Side-chain preferences of a minibinder against streptococcal RepA

The starting design is a 73-residue minibinder that lays one of its strands along an extended stretch of replication-associated protein RepA from Streptococcus, while neighbouring strands and a loop rest against the target's helices. Every structure and every effect on binding described here is computed rather than measured.

Target sequence: MDYCDDYYYYLPKALLFEEEYRDLSPYAIIFYILLLSKKEEAVEMGWVDDDGEIYLAYTREELAGMFGFSTSRITNLKYRLQIADLITVYKHNPLLHQPDRIYVKEL

Starting binder sequence: PTVKLEDVDPDEKYLFVYTLNPDDDDAKLIPPEMDGNTLNLTADVKKGENLAALLVEEEDGELFVRLVRFTVQ

Folding the sequences together gives this model.
């Protein structure tokens, strides 16, 4: 049996107690806090828009690889977080090969 | 099977474990068992890569998730 400890990720209490988040699955909650944790790295990548807002520009495949989820699961989780208004996704033109921009709301 | 996490700080309060295995559709809530510096995870684990999420309460009441990645051979 091999294992390694990972990092502690802050969990906003609102996700557990606010009625608007009661239908979020544990997968969705974990995905959200993982996305939040990537915002510091996003600044290092230069993912800051003209208004100074931080966004994530990882592809679906990159997110899948980083988190150990299937790309189908990534697609579903992104949808769930959009419905919950925890992220906003700006679509890209696929002919330009630009990744979507994912803005992660802080609670 | 039971997975054991060694060298856990006994002063941390572990409230719940979610298992987030890549091949499962459902996360499972499992009460953790603390034995000294060991945390026993009784989740259903799969051969290969697994991801467990541990809900941790610190002494000031703030909540954290600790992610543990492990491989079952």
């Amino acid at each position: 049996m091999d294992y390694c400890d990972d990092y502690y990720y802050y969990l906003p209490k609102a996700l557990l107690f606010e009625e608007e988040y009661r239908d979020l699955s544990p997968y969705a909650i974990i995905f959200y806090i993982l996305l939040l944790s990537k915002k510091e790295e996003a600044v290092e990548m230069g993912w800051v828009d003209d208004d100074g807002e931080i966004y994530l520009a990882y592809t679906r495949e990159e997110l899948a690889g980083m988190f150990g989820f299937s790309t189908s699961r990534i697609t579903n989780l992104k949808y769930r977080l959009q419905i919950a208004d925890l992220i906003t996704v700006y679509k890209h033109n696929p002919l330009l090969h630009q990744p979507d921009r994912i803005y992660v709301k802080e609670l | 099977p039971t997975v054991k996490l060694e060298d856990v700080d006994p002063d941390e309060k572990y409230l719940f474990v979610y298992t987030l295995n890549p091949d499962d559709d459902d996360a499972k809530l499992i009460p953790p068992e603390m034995d000294g510096n060991t945390l026993n995870l009784t989740a259903d684990v799969k051969k290969g890569e697994n991801l467990a999420a541990l809900l941790v309460e610190e002494e000031d009441g703030e909540l954290f998730v600790r992610l543990v990645r492990f491989t079952v051979q």

Binder residues L63 and V65 pair their backbones with target L11 and Y9, and binder F64 lies across target Y8, Y9 and Y10. Binder Y18, L20, A53 and L67 cover a helical face made of target P26, Y27, I30 and L34, and binder D24 and D25 reach target R73. Each mutant carries one edit to the running best, which is initially this design, and is compared with it.

The first mutant, P22L, replaces a binder loop proline that only grazes target G68 and R73. Grafting P22L onto the starting design greatly improves its predicted grip on the target. The leucine settles against target F69, and its backbone forms a hydrogen bond with target R73. The gain probably comes from covering an aromatic ring with a nonpolar side chain long enough to reach it. P22L is carried forward.

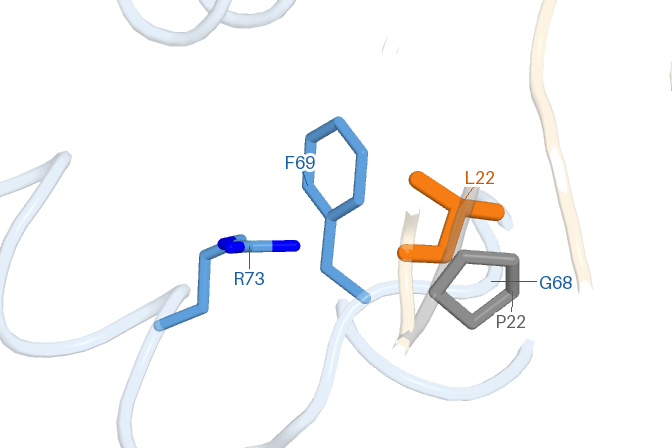
P22L beside target G68, F69 and R73, with the old side chain in gray, the new one in orange and the target's residues in blue. Here and below, any dashes link polar atoms that lie close in one sampled model; the discussion ignores those that don't recur across predictions.

E12K reverses the charge of a binder loop glutamate that rests on target Y8 and hydrogen bonds to it. With this edit, predicted binding gets better. The lysine stays against Y8 without the hydrogen bond. Elsewhere the binder picks up contacts with target M1 and Y3 and gives up bonds to target D5 and D6. A positive charge may suit this acidic stretch of the target better than a negative one. E12K joins the running best.

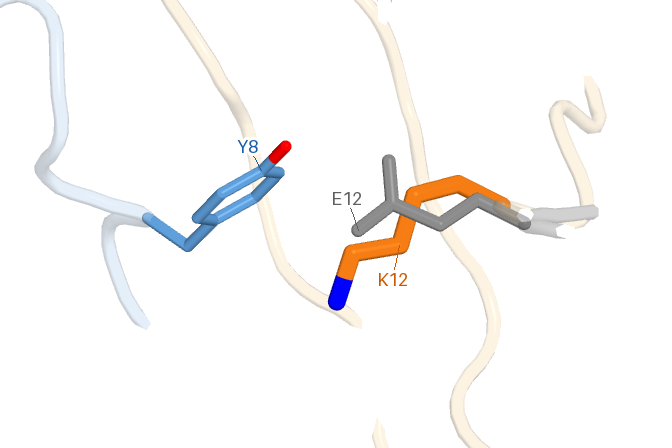
E12K on the binder, next to target Y8.

K12I exchanges that lysine, which lies against target Y8, for a branched hydrophobic residue. Predicted affinity decreases relative to the running best. The isoleucine hardly reaches Y8, and contacts of binder L55 with target L11 and binder R69 with target M1 disappear. Length and flexibility, perhaps together with positive charge, seem more useful here than hydrophobicity, and the lysine stays.

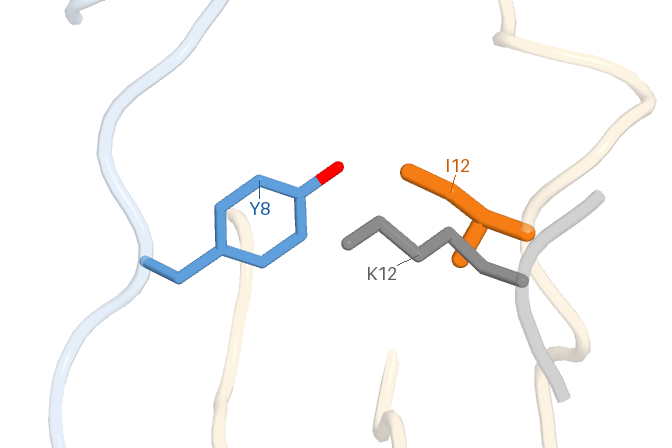
K12I shown with target Y8.

E49D shortens a binder glutamate that has no lasting contact with the target. Adding it to the running best leaves the modelled grip essentially unchanged. The aspartate is just as uninvolved, as might be expected of an edit that conserves charge away from the interface. It is not kept.

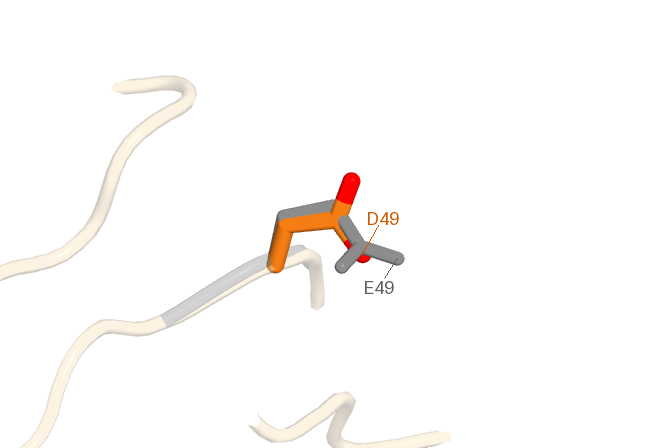
E49D, with no target residue near enough to be drawn.

D26N removes the charge from a binder strand residue whose backbone hydrogen bonds to target Y27. Here, computed binding stays about where it was. The asparagine makes the same bond, which presumably depends little on the side chain. The running best retains D26.

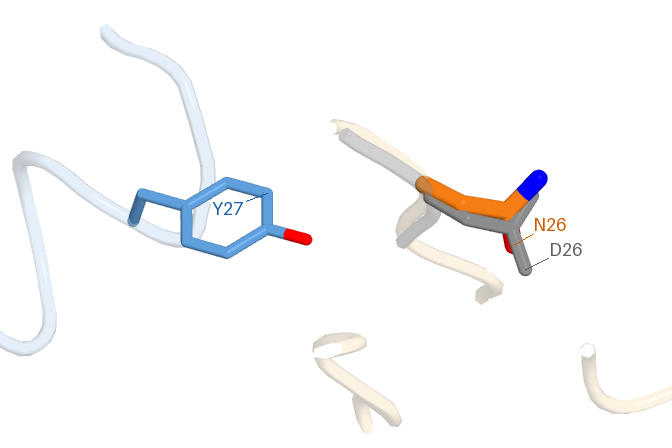
D26N alongside target Y27.

L22E puts a carboxylate in place of the binder leucine that covers target F69. The mutant's predicted affinity falls far below that of the running best. The glutamate still touches F69, and even adds hydrogen bonds to target S70 and a salt bridge to target R73. However, binder D25 loses its own salt bridge to R73, and binder D26 its bond to target Y27. The new polar contacts probably fail to repay these losses and the cost of stripping water from a charge beside an aromatic ring. The leucine remains.

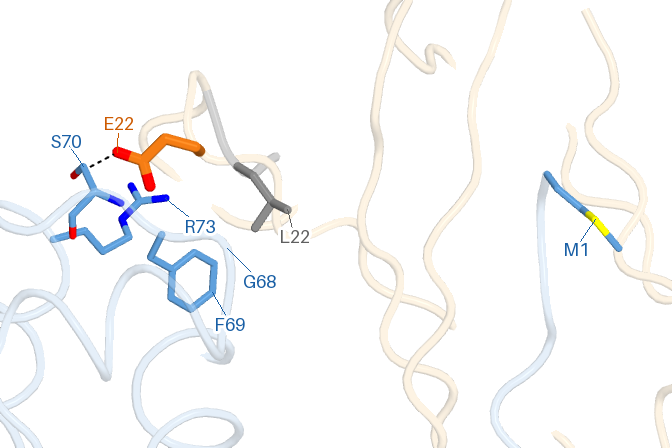
L22E among target M1, G68, F69, S70 and R73.

L20F enlarges a binder strand leucine that sits against target P26, Y27 and I30. Grafting it onto the running best greatly loosens the predicted grip. The phenylalanine touches the same residues, while binder L55 parts from target L11. The contacts alone hardly explain so large a loss, though a rigid ring may be too bulky to let the surrounding surfaces close together. The edit is dropped.

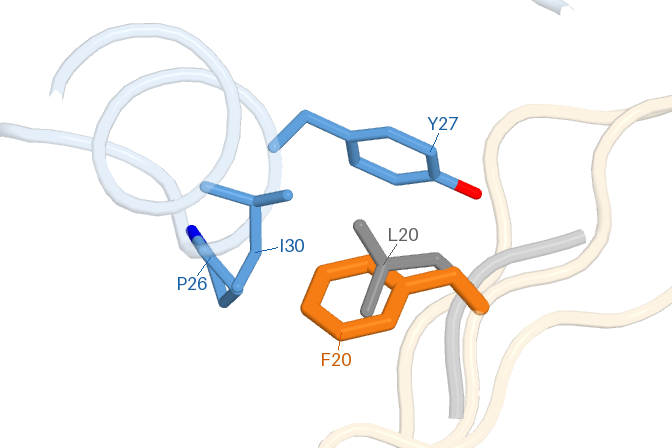
L20F against target P26, Y27 and I30.

L67Y alters the binder's pairing strand, at a leucine lodged among target Y3, Y9, I30 and L34. In this case, predicted binding gets much worse. The mutant cannot be placed on the target with confidence, so its contacts are unknown. One plausible reading is that this hydrophobic site cannot accommodate a larger ring with a polar hydroxyl. L67 is retained.

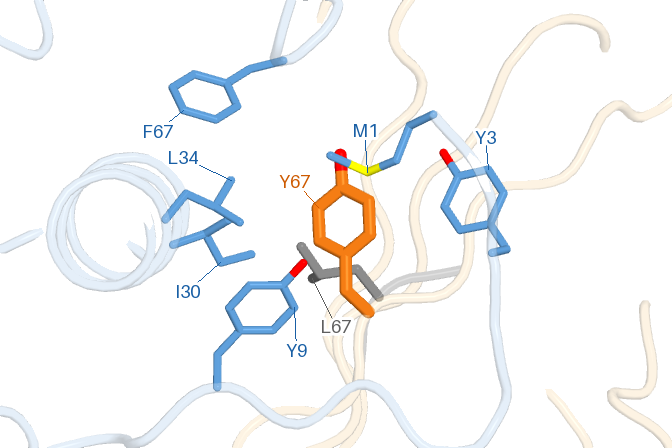
L67Y shown with target M1, Y3, Y9, I30, L34 and F67.

E62K reverses the charge of a binder glutamate that just brushes target Y10 and K13. Computed affinity roughly matches that of the running best. The lysine lies against Y10, but the contact may be too exposed to add much, and the edit is not carried forward.

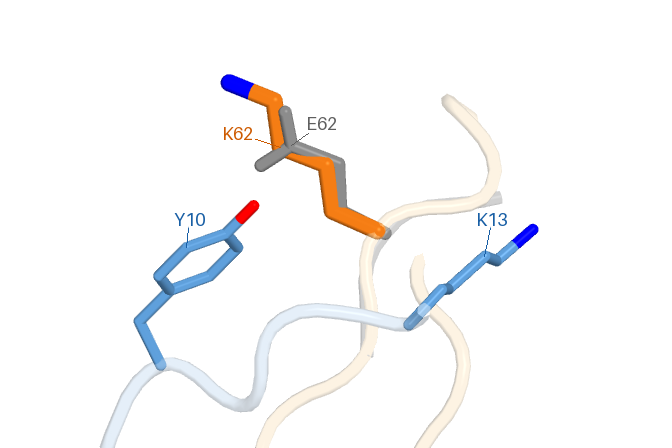
E62K near target Y10 and K13.

V56M lengthens a binder strand valine in contact with target Y8. Introducing it leaves the predicted grip much as it was. The methionine meets the same tyrosine and finds no further partner, which suggests that valine already supplies what this spot can use. V56 stays.

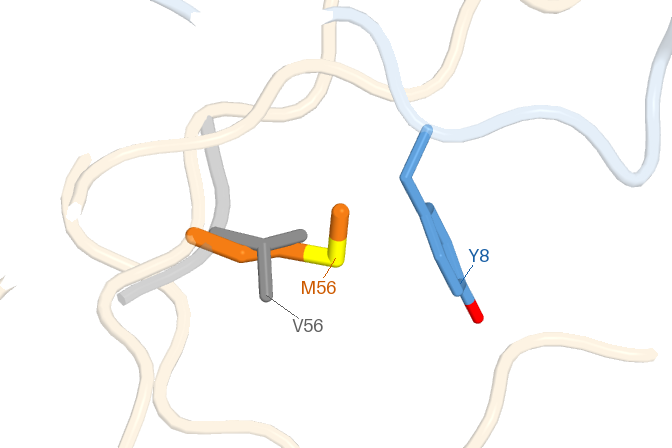
V56M next to target Y8.

D24R swaps acid for base at a binder loop position whose backbone hydrogen bonds to target Y27 and R73. With this substitution, modelled binding holds about level. Both bonds persist. The position seems to act through its main chain, which would explain why even a positive charge near target R73 is tolerated. The aspartate is kept.

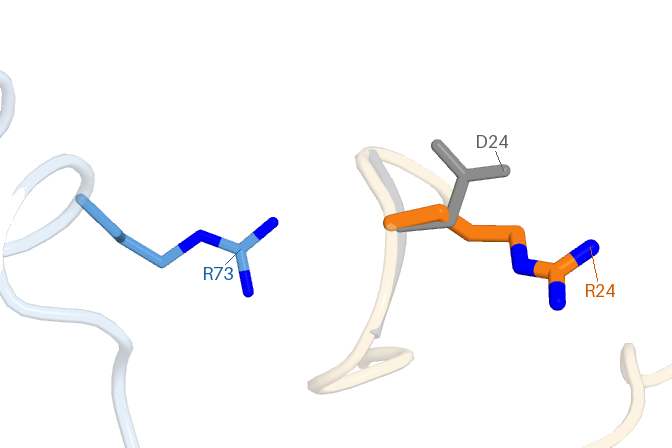
D24R beside target R73.

L51M places a more flexible side chain where a binder leucine leans on target Y3. Predicted affinity is about equal to that of the running best. The methionine leaves Y3 and only skims target I30 and F67, while binder L20 loses touch with target P26. The lost contacts apparently matter little or are offset, and the edit is set aside.

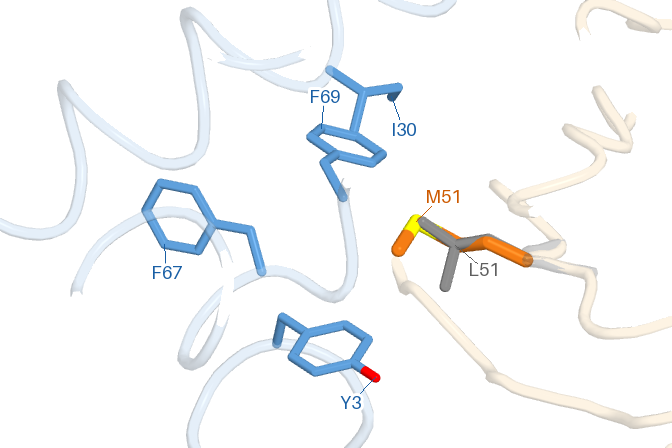
L51M among target Y3, I30, F67 and F69.

L20V shortens the binder leucine that spans target P26, Y27 and I30. Placing it in the running best sharply weakens the computed grip. The valine reaches only Y27. Despite some new contacts elsewhere, binder N21 loses its backbone bonds to target Y27 and R73, and binder L22 comes off target F69. Since phenylalanine also fares badly, leucine appears to have the size and shape needed to fill this site and seat the adjoining loop. It stays in place.

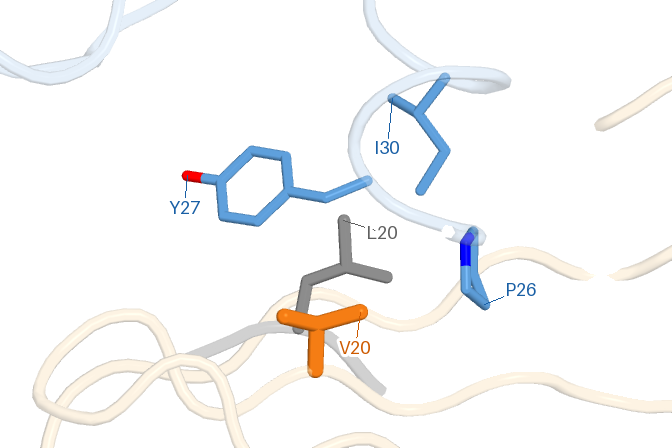
L20V facing target P26, Y27 and I30.

D25W substitutes a large aromatic residue for the binder aspartate that forms a salt bridge with target R73. For this mutant, predicted binding stays roughly where it was. The tryptophan spreads over target Y27, R73, N76 and L77. Binder R66 gains a salt bridge to target D6, and binder A27 leaves target P26. The added packing may simply balance what is lost, and the edit is not adopted.

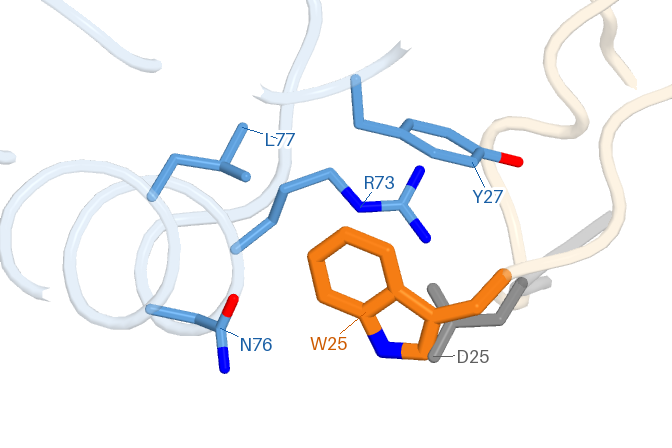
D25W with target Y27, R73, N76 and L77.

G61E adds a side chain to a binder glycine whose backbone hydrogen bonds to target K13. Expected affinity is close to that of the running best. The glutamate keeps that bond and forms a salt bridge with the same lysine. Exposed ion pairs often gain little over their interactions with water, which may be the case here. The glycine is retained.

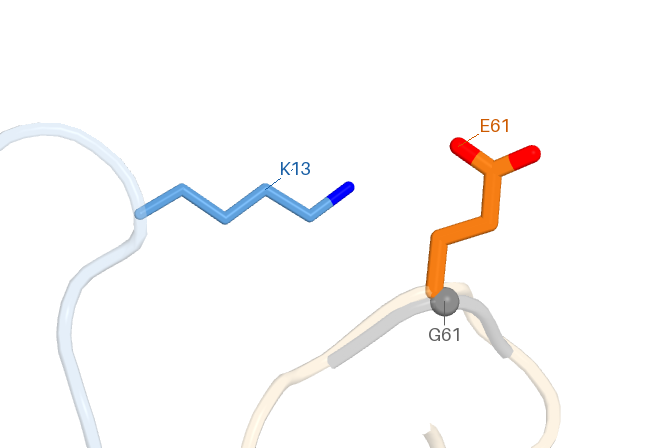
G61E beside target K13.

L55I moves the branch point of a binder strand residue that rests on target L11. Grafting it onto the running best improves the predicted grip. The isoleucine still meets L11, and binder F16 now contacts target L16. Isoleucine favors strand conformations, and its shape may help the neighbouring side chains fit against the target. L55I is carried forward.

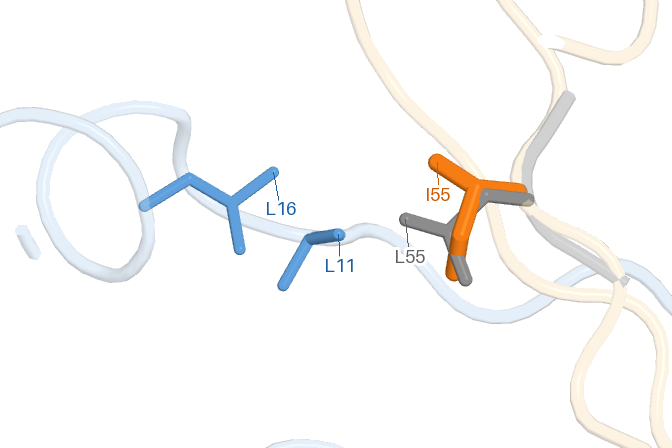
L55I with target L11 and L16.

Y18F removes the hydroxyl from a binder tyrosine lying against target P26. With this edit, computed binding gets worse. The ring remains on P26, while binder R69 loses target M1 and binder R66 gains a salt bridge to target D6. These contacts do not reveal why the hydroxyl helps. The tyrosine stays.

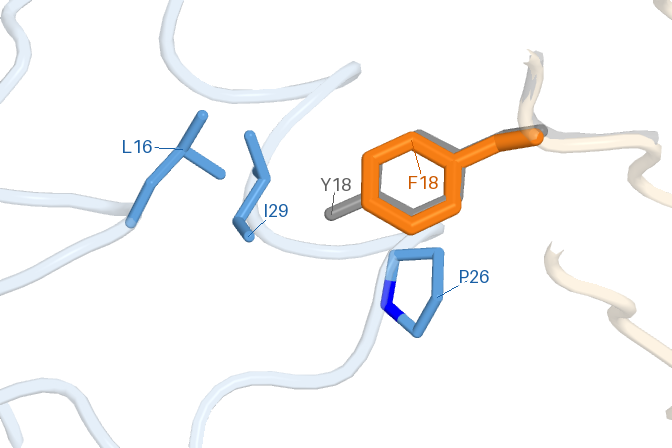
Y18F near target L16, P26 and I29.

L22V trims the binder loop leucine that lies on target F69. Predicted affinity decreases steeply relative to the running best. The valine preserves the backbone bond to target R73 but no longer reaches F69. Taken with proline and glutamate at this position, the result suggests that the side chain must be both long enough and nonpolar. The edit is discarded.

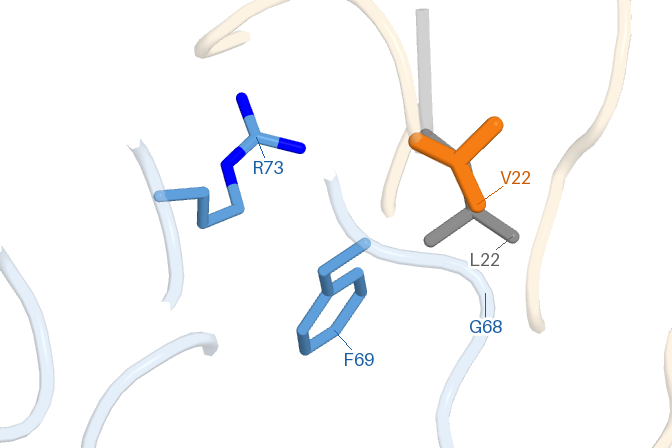
L22V beside target G68, F69 and R73.

The best design overall combines P22L, E12K and L55I. It is predicted to bind far better than the starting design, and its interface is modelled with confidence.

Final binder sequence: PTVKLEDVDPDKKYLFVYTLNLDDDDAKLIPPEMDGNTLNLTADVKKGENLAALIVEEEDGELFVRLVRFTVQ

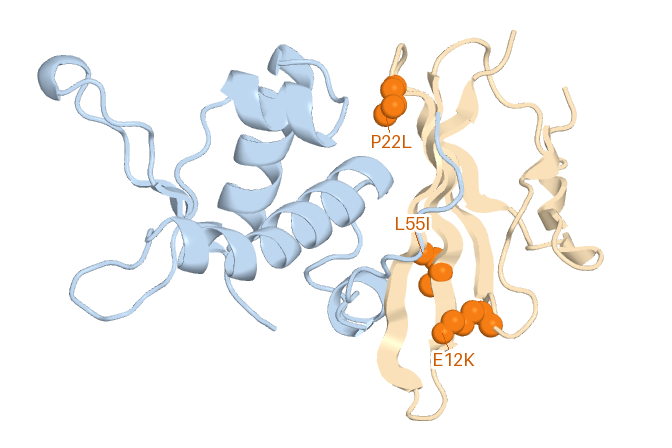
The whole final complex, with the target in pale blue, the binder in pale orange and the side chains changed by E12K, P22L and L55I as orange spheres.

The predictions favor a binder that pairs its L63 to V65 segment with the backbone of target Y9 to L11 and covers the adjacent surface with closely fitted aliphatic side chains. Leucine is the best residue tried at the most sensitive binder positions: 20 against target P26, Y27 and I30, 22 against target F69, and 67 against target Y9, I30 and L34. Smaller preferences are for isoleucine at binder position 55 over target L11, lysine at 12 beside target Y8, and tyrosine at 18 on target P26.

The changes to avoid in the binder, by the same predictions, are aromatic bulk at 20 or 67, a shorter side chain at 20 or 22, and a negative charge at 22. Binder positions 24, 25, 26, 49, 51, 56, 61 and 62 each tolerate the one substitution tried, without benefit. For predicted affinity to this target, an extra salt bridge or a wider area of contact counts for less than a nonpolar side chain of well-matched size and shape.